Researcher: A tyrosine sits in the loop at the target's tail, beside a helical surface dotted with glycines. The target is a cytoplasmic protein from the Telluria group of bacteria, and the binder is a nanobody, numbered sequentially along its chain.

The target sequence is MKTEVAQELSNQLSDILGQLDNSVRLVMENCKEEEFHSFREGIGKVMGALVLDVMEPLYATNPEVKPADYA

The starting nanobody is QVQLQESGGGLVQPGGSLRLSCTASESTDGVVFHGWYRQISGKERELVARILVMVDEEDYSDSVKGRFTITRDNTKNTVYLQMNSLKRGDTAVYYCNALLIEGHQLSGIWGQGTQVTVSS

Folding the sequences together gives this model.
């Protein structure tokens, strides 16, 4: 994969991850504790899959776009 | 700025146990992974154990499964690594690591490392 494309993917996927995290924060601040825990569990699975199954393979193939200090 | 404080390393005999701890300096909202890597002399840094924080799912390297246990105390921003049945091959520098989401970007934070030595 060209570095240019890999860098854009890393940027887009990191932004998506941030938006997922923000959605959990919205529920935390505005909803009942039971609703928050249920929503966070669902989103957490999505975030885990995004990192483990998409982002980590991208960084294994294109280590030059891996964020600084990423494991 | 988040910093990681490690403790618990040392010298232990084969078959012994150690417990490492790692405390984040601030609330760890937006933490994806929190866990431990190690660097065995002459090798690259490798995963030991990490927790996917949002769902408390644990990920262990095959070399430590059944012997090491990672746990997290959300109220103290702390993870623990209980290391049982230690072998000479577990001798390494153990690093605490956290992967954070900051402003729609991923950022890795590392501790300074703590030496674990398994020797008779």
């Amino acid at each position: 994969m060209k570095t240019e494309v890999a860098q854009e993917l890393s940027n887009q996927l990191s932004d998506i991850l941030g938006q997922l995290d923000n959605s959990v924060r919205l529920v935390m601040e505005n909803c009942k504790e039971e609703e928050f825990h249920s929503f966070r569990e669902g989103i957490g699975k999505v975030m885990g899959a995004l990192v483990l199954d998409v982002m980590e393979p991208l960084y294994a193939t294109n280590p030059e776009v891996k964020p600084a200090d990423y494991a | 700025q988040v910093q990681l404080q490690e403790s618990g390393g040392g010298l232990v005999q084969p078959g012994g146990s150690l417990r490492l701890s790692c405390t984040a300096s601030e609330s760890t909202d937006g933490v994806v992974f929190h866990g431990w890597y190690r660097q065995i002399s002459g090798k690259e840094r490798e995963l030991v154990a990490r927790i996917l924080v949002m769902v408390d799912e644990e990920d262990y390297s095959d070399s430590v499964k059944g012997r090491f246990t990672i746990t997290r105390d959300n109220t103290k921003n702390t993870v623990y690594l209980q290391m049982n049945s230690l072998k000479r091959g577990d001798t390494a520098v153990y690093y605490c690591n956290a992967l954070l989401i900051e402003g729609h970007q991923l950022s890795g934070i590392w501790g300074q490392g703590t030496q674990v030595t398994v020797s008779s």

Modeller: That tyrosine is the target's Tyr70. All the structures and outcomes here come from computer predictions of the interface, and none is measured. Each step makes a replacement in the reference, the best design so far.

Researcher: Take N97R, in the binder's CDR3. Asn97 only grazes the target's Asp69 and Ala71. What's the binding verdict?

Modeller: Unfavorable, with weaker binding predicted. The variant has no reliable placement on the target. Arginine might seem a partner for Asp69, but it is probably too long for this spot.

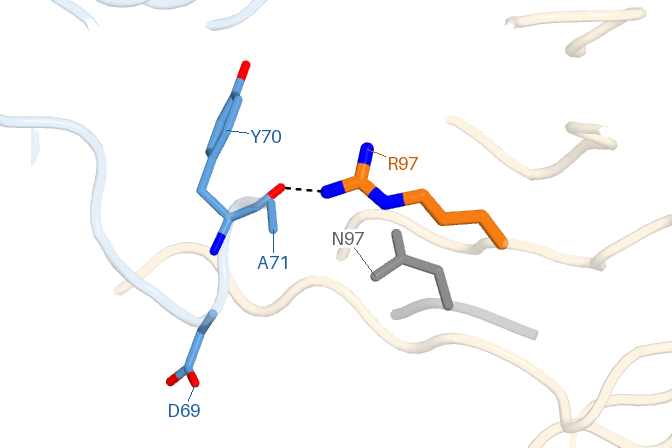
N97R beside the target's Asp69, Tyr70 and Ala71, with the old side chain gray, the new one orange and target residues blue. Each close-up shows one of several predicted models, with close polar atoms joined by dashes; the discussion ignores those that don't recur across predictions.

Researcher: In CDR2, the binder's Arg50 forms a salt bridge with the target's Glu56. Is the R50L variant a stronger binder than the reference?

Modeller: No, it is predicted to be far weaker, and how it would sit is uncertain. Leucine has neither the charge nor the reach of arginine, which suggests that this pairing helps position the nanobody.

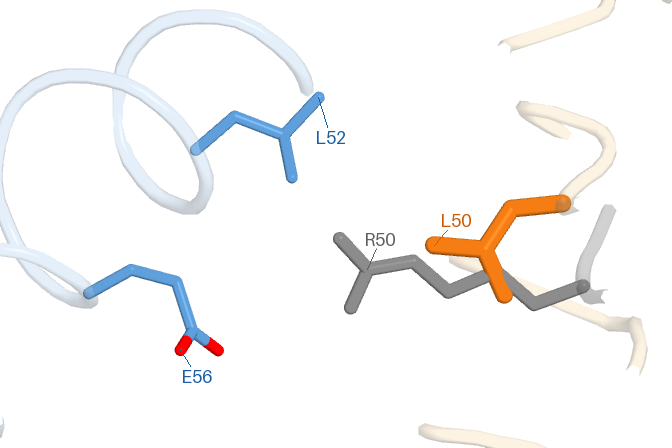
R50L with the target's Leu52 and Glu56.

Researcher: The binder's Val55, also in CDR2, rests against the target's Gly44 and Lys45. Would V55T hurt the grip?

Modeller: No, it should improve it, according to the prediction. Thr55 keeps those contacts, although the binder's Arg72 now lies near the target's like-charged Arg40. Threonine is valine's shape with a hydroxyl in place of a methyl, which plausibly suits a patch flanked by charges. V55T enters the reference.

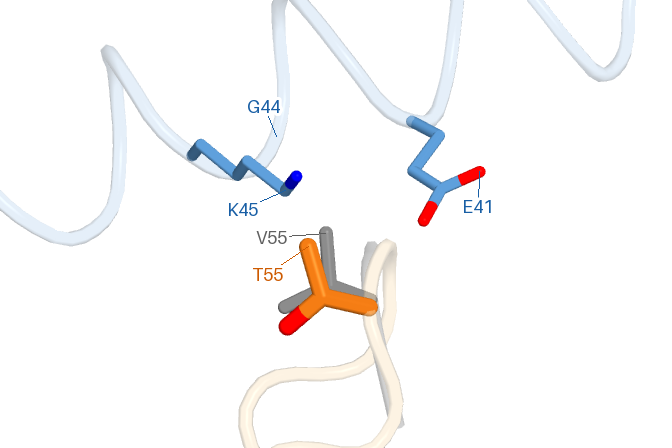
V55T with the target's Glu41, Gly44 and Lys45.

Researcher: The binder's Leu52, in CDR2, lies on the target's Gly48. Is binding preserved, improved or reduced following L52N?

Modeller: Improved, in the model. Asn52 makes a hydrogen bond to the backbone of the target's Gly44. The binder's Phe33 also gains contact with Gly48, its Leu99 reaches Val51, and its Val53 backbone bonds to Arg40. Glycines leave a helix backbone exposed, so a small amide can probably bond there and let its neighbours settle closer. L52N joins V55T in the reference.

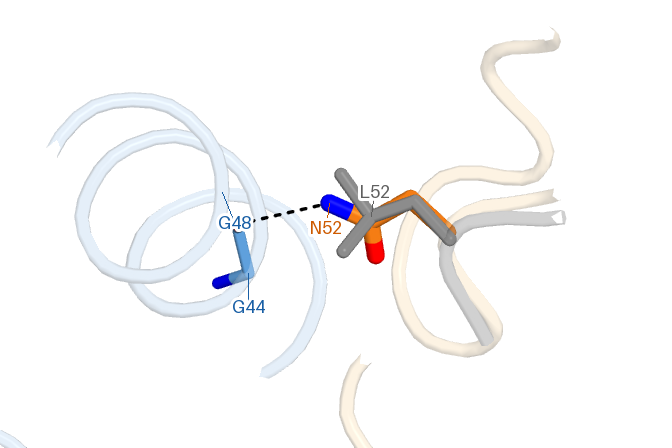
L52N with the target's Gly44 and Gly48.

Researcher: The binder's Ile101, in CDR3, touches the target's Leu17, Gly18 and Asp21. What's the verdict on I101V?

Modeller: Indifferent, with no real change in predicted binding. The shorter valine retains only Leu17, so that hydrophobic contact may be the one that matters. The reference keeps Ile101.

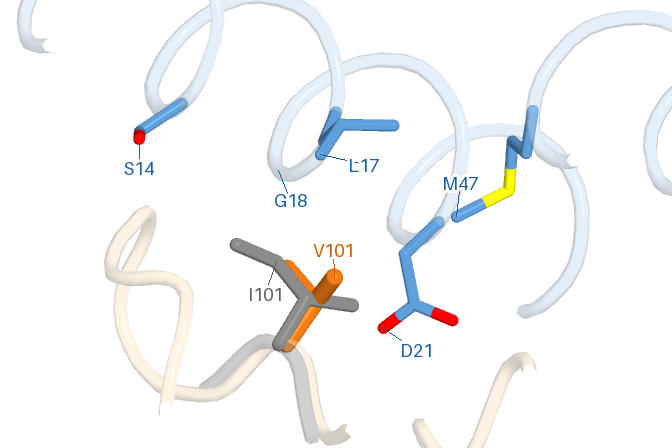
I101V with the target's Ser14, Leu17, Gly18, Asp21 and Met47.

Researcher: The binder's Asn52 bonds to the target's Gly44 backbone. Does N52I make a stronger binder than the reference?

Modeller: No, a much weaker one is predicted. Ile52 touches the target's Leu52 instead, and the contacts that arrived with asparagine, at the binder's Phe33, Val53 and Leu99, disappear. Like the original leucine, isoleucine has no side-chain group for hydrogen bonding, and its branch near the backbone may crowd the helix.

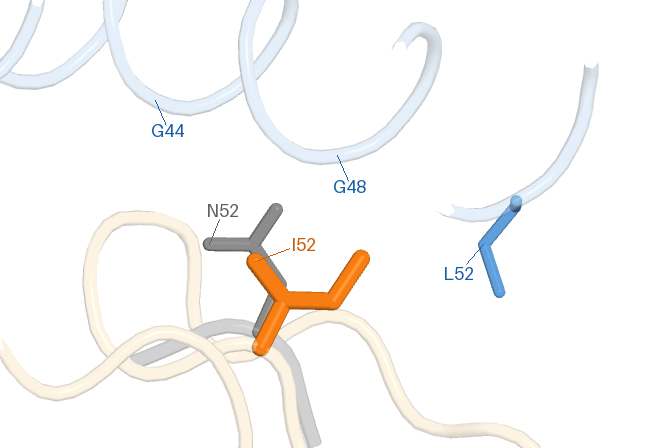
N52I with the target's Gly44, Gly48 and Leu52.

Researcher: In CDR3, the binder's Leu106 nestles among the target's Leu17, Met55 and Tyr70. Would L106K hurt the grip?

Modeller: Yes, it is expected to weaken binding greatly, and no dependable arrangement of the complex emerges. Those neighbours form a hydrophobic pocket, where a lysine would likely have to shed water with no opposite charge to compensate.

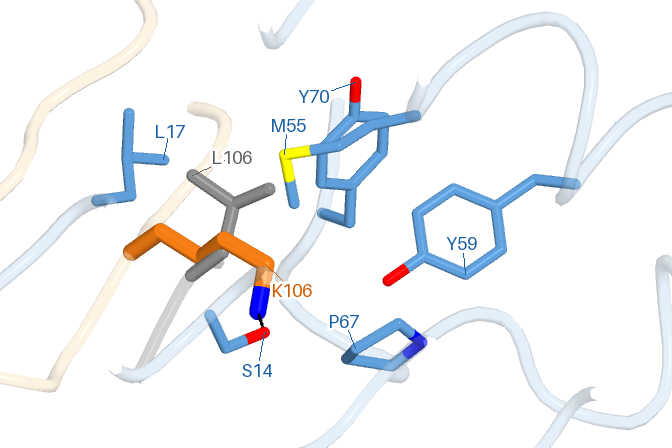
L106K with the target's Ser14, Leu17, Met55, Tyr59, Pro67 and Tyr70.

Researcher: The binder's Phe33, in CDR1, covers the target's Gly48, Val51 and Leu52. Does F33V preserve, improve or reduce binding?

Modeller: It sharply reduces predicted binding and leaves the nanobody's position unresolved. A broad ring can lie over a glycine and still reach the hydrophobic side chains around it. Valine is presumably too small to span that surface.

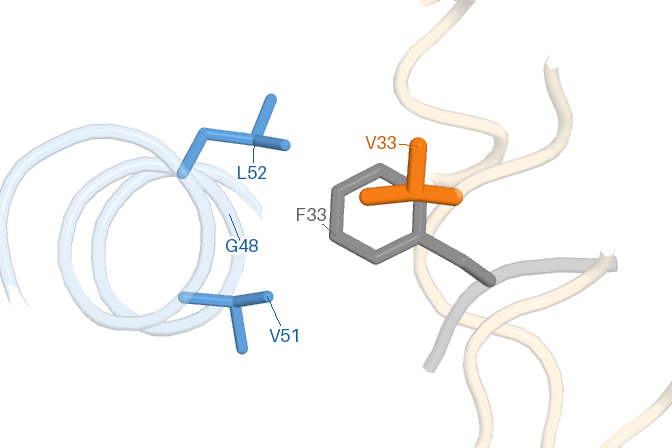
F33V with the target's Gly48, Val51 and Leu52.

Researcher: The binder's Thr55 now meets the target's Glu41, Gly44 and Lys45. What's the binding verdict on T55D?

Modeller: Unfavorable, as modelled binding is weaker. Asp55 touches the same residues but forms no salt bridge with Lys45, and the binder's Leu99 loses the target's Val51. A negative charge may be unwelcome so near Glu41. Thr55 stays.

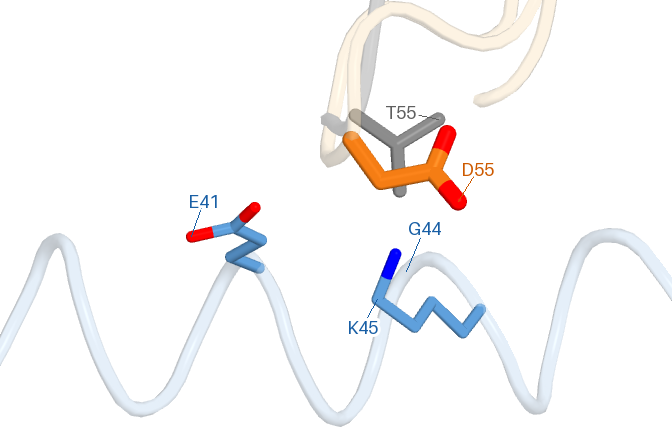
T55D with the target's Glu41, Gly44 and Lys45.

Researcher: With threonine against that same patch, is the T55I variant stronger than the reference?

Modeller: No, it is predicted to be weaker. Ile55 keeps the same neighbours, the binder's Met54 backbone gains a hydrogen bond to the target's Arg40, and the binder's Arg72 is no longer close to that arginine. Those changes look helpful, so the contacts don't explain the loss. Like valine, isoleucine lacks the hydroxyl, which may matter.

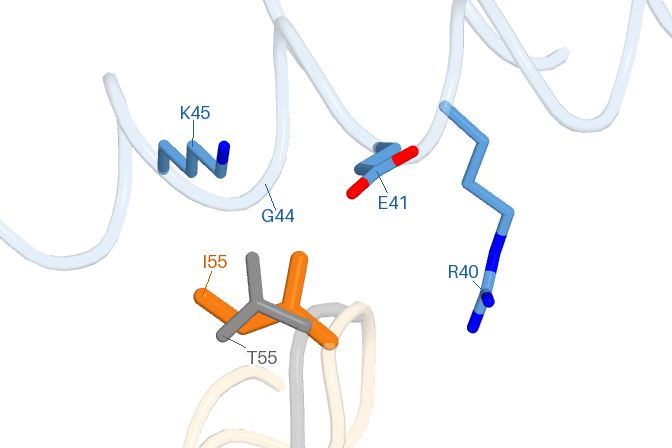
T55I with the target's Arg40, Glu41, Gly44 and Lys45.

Researcher: The binder's Gly108, in CDR3, makes a backbone-to-backbone hydrogen bond with the target's Ala68. Would G108L hurt the grip?

Modeller: No, predicted binding holds steady. Leu108 bonds to the target's Asp69 backbone instead and leans on Tyr70. The binder's Asp29 gains a salt bridge with Arg25, its Trp110 bonds to the Ala71 backbone, and its Arg72 leaves Arg40. However, its Tyr37 loses Ala71, and its Arg50 trades the Glu56 salt bridge for contact with the target's Leu52. Gains and losses seem to cancel, and Gly108 stays.

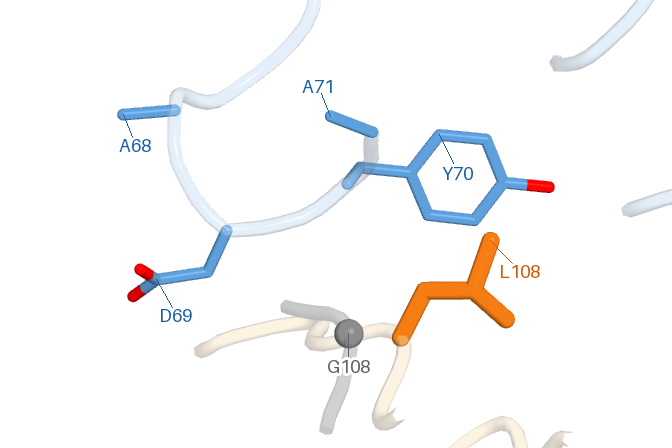
G108L with the target's Ala68, Asp69, Tyr70 and Ala71.

Researcher: Return to the binder's Thr55, against the target's Glu41, Gly44 and Lys45. Is binding preserved, improved or reduced following T55L?

Modeller: Greatly reduced, by the prediction. Leu55 touches the same residues, so contacts alone give no explanation. Since threonine also outranks valine, aspartate and isoleucine, I infer that the spot favors something compact, polar and uncharged. Leucine is bulkier and lacks threonine's branch next to the backbone.

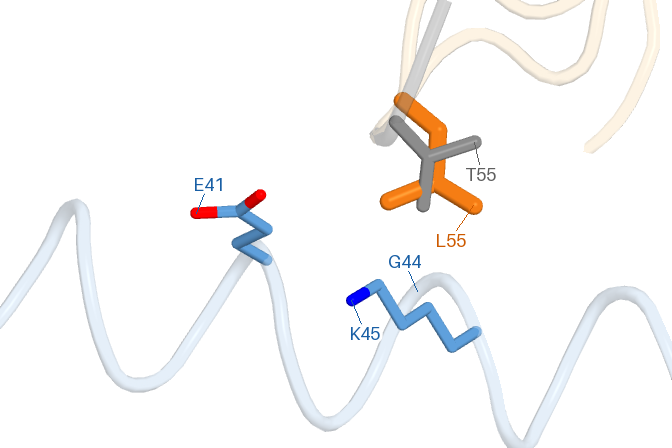
T55L with the target's Glu41, Gly44 and Lys45.

Researcher: In CDR3, the binder's Leu99 lies against the target's Val51 and Tyr70. What's the verdict on L99E?

Modeller: Strongly unfavorable, with far weaker binding expected. Glu99 touches the target's Ala71 and sits near Glu56, another negative charge. The binder's Ile101 and Leu106 pick up Met47 and Val51, but its Tyr37 loses Ala71 and its Val53 loses the bond to Arg40. Lost hydrophobic packing and charge repulsion probably both contribute.

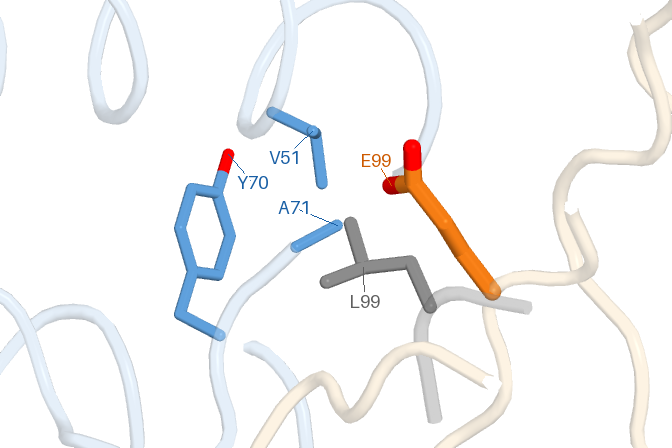
L99E with the target's Val51, Tyr70 and Ala71.

Researcher: Suppose that leucine, between the target's Val51 and Tyr70, becomes serine. Is L99S stronger than the reference?

Modeller: No, it is computed to be weaker, though less severely than with glutamate. Ser99 bonds to the target's Ala71 backbone, the surrounding contacts shift much as with L99E, and the binder's Phe33 loses Gly48. Serine avoids the repulsion, but its hydrogen bond apparently cannot make up for leucine's packing. Leu99 stays.

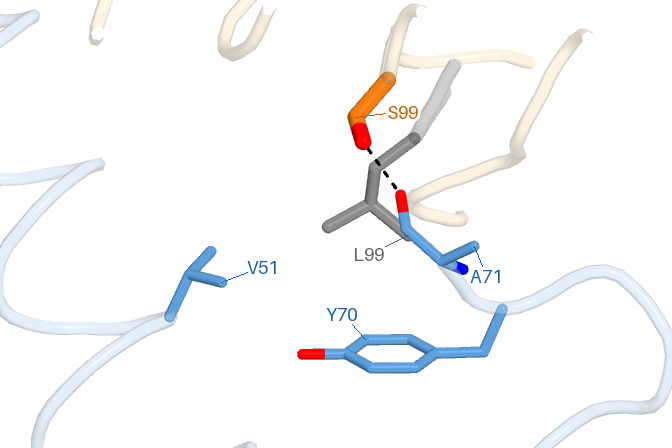
L99S with the target's Val51, Tyr70 and Ala71.

Researcher: The binder's Glu57, in CDR2, just brushes the target's Lys45. Would E57H hurt the grip?

Modeller: Yes, it would weaken predicted binding. His57 makes no consistent contact with the target, and the binder's Arg72 is no longer near Arg40. Opposite charges attract without close contact, so glutamate may be helping through a loose attraction to Lys45. It remains in the reference.

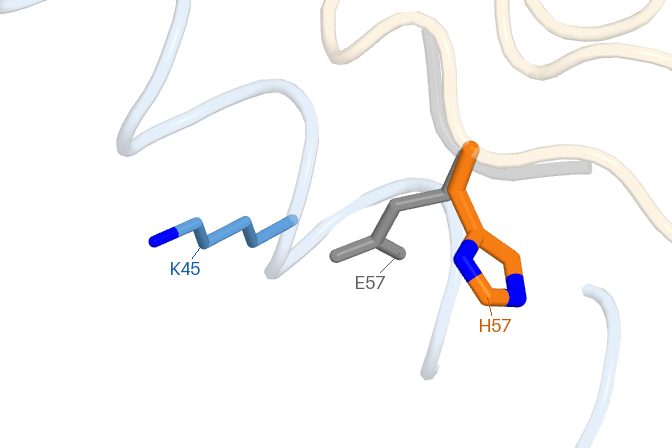
E57H with the target's Lys45.

Researcher: In CDR1, the binder's Val32 touches the target's Met47 in the reference. Is binding preserved, improved or reduced following V32I?

Modeller: Greatly improved, in the prediction. Ile32 keeps Met47 and also reaches the target's Leu17, so its extra carbon probably fills a hydrophobic gap between the helices. The binder's Asp29 gains a salt bridge with the target's Arg25, though it also approaches the like-charged Asp21. V32I is carried forward.

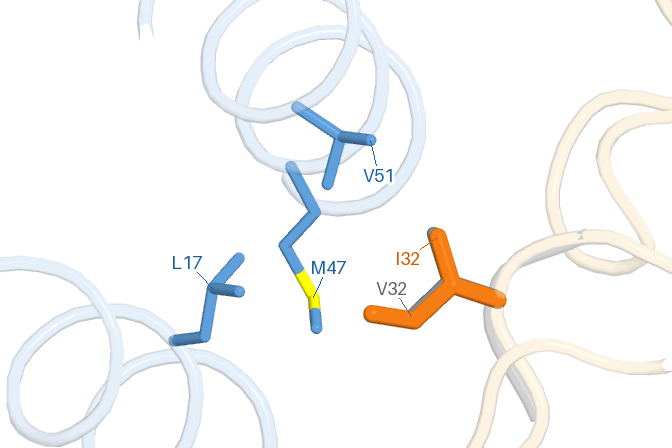
V32I with the target's Leu17, Met47 and Val51.

Researcher: Which design is best overall?

Modeller: The one combining V32I, L52N and V55T. It is predicted to bind far better than the starting nanobody, with a confidently modelled interface.

Its sequence is QVQLQESGGGLVQPGGSLRLSCTASESTDGVIFHGWYRQISGKERELVARINVMTDEEDYSDSVKGRFTITRDNTKNTVYLQMNSLKRGDTAVYYCNALLIEGHQLSGIWGQGTQVTVSS

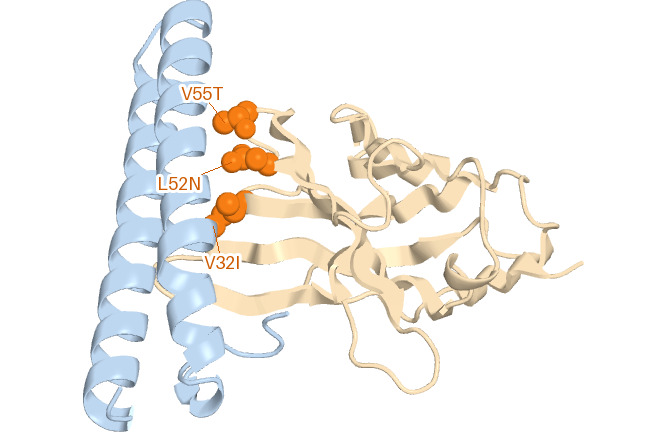
The whole final complex, with the target pale blue, the binder pale orange and side chains that differ from the start as orange spheres.

Researcher: What does this target want from a binder?

Modeller: The predictions favor hydrophobic side chains, sized to fit, over the target's Leu17, Met47, Val51, Leu52, Met55 and Tyr70. On the binder, that means isoleucine at 32, a broad ring at 33 and leucines at 99 and 106, while 101 accepts isoleucine or valine. Around the target's Gly44, they favor small, neutral, polar residues: Asn52 to bond to the exposed backbone, and Thr55 beside it. They also favor keeping the binder's Arg50 opposite Glu56 and its Glu57 near Lys45.

They argue against charges at binder positions 99 and 106, shrinking 33 or 99, arginine at 97, hydrophobic residues at 52, and aspartate or extra hydrophobic bulk at 55.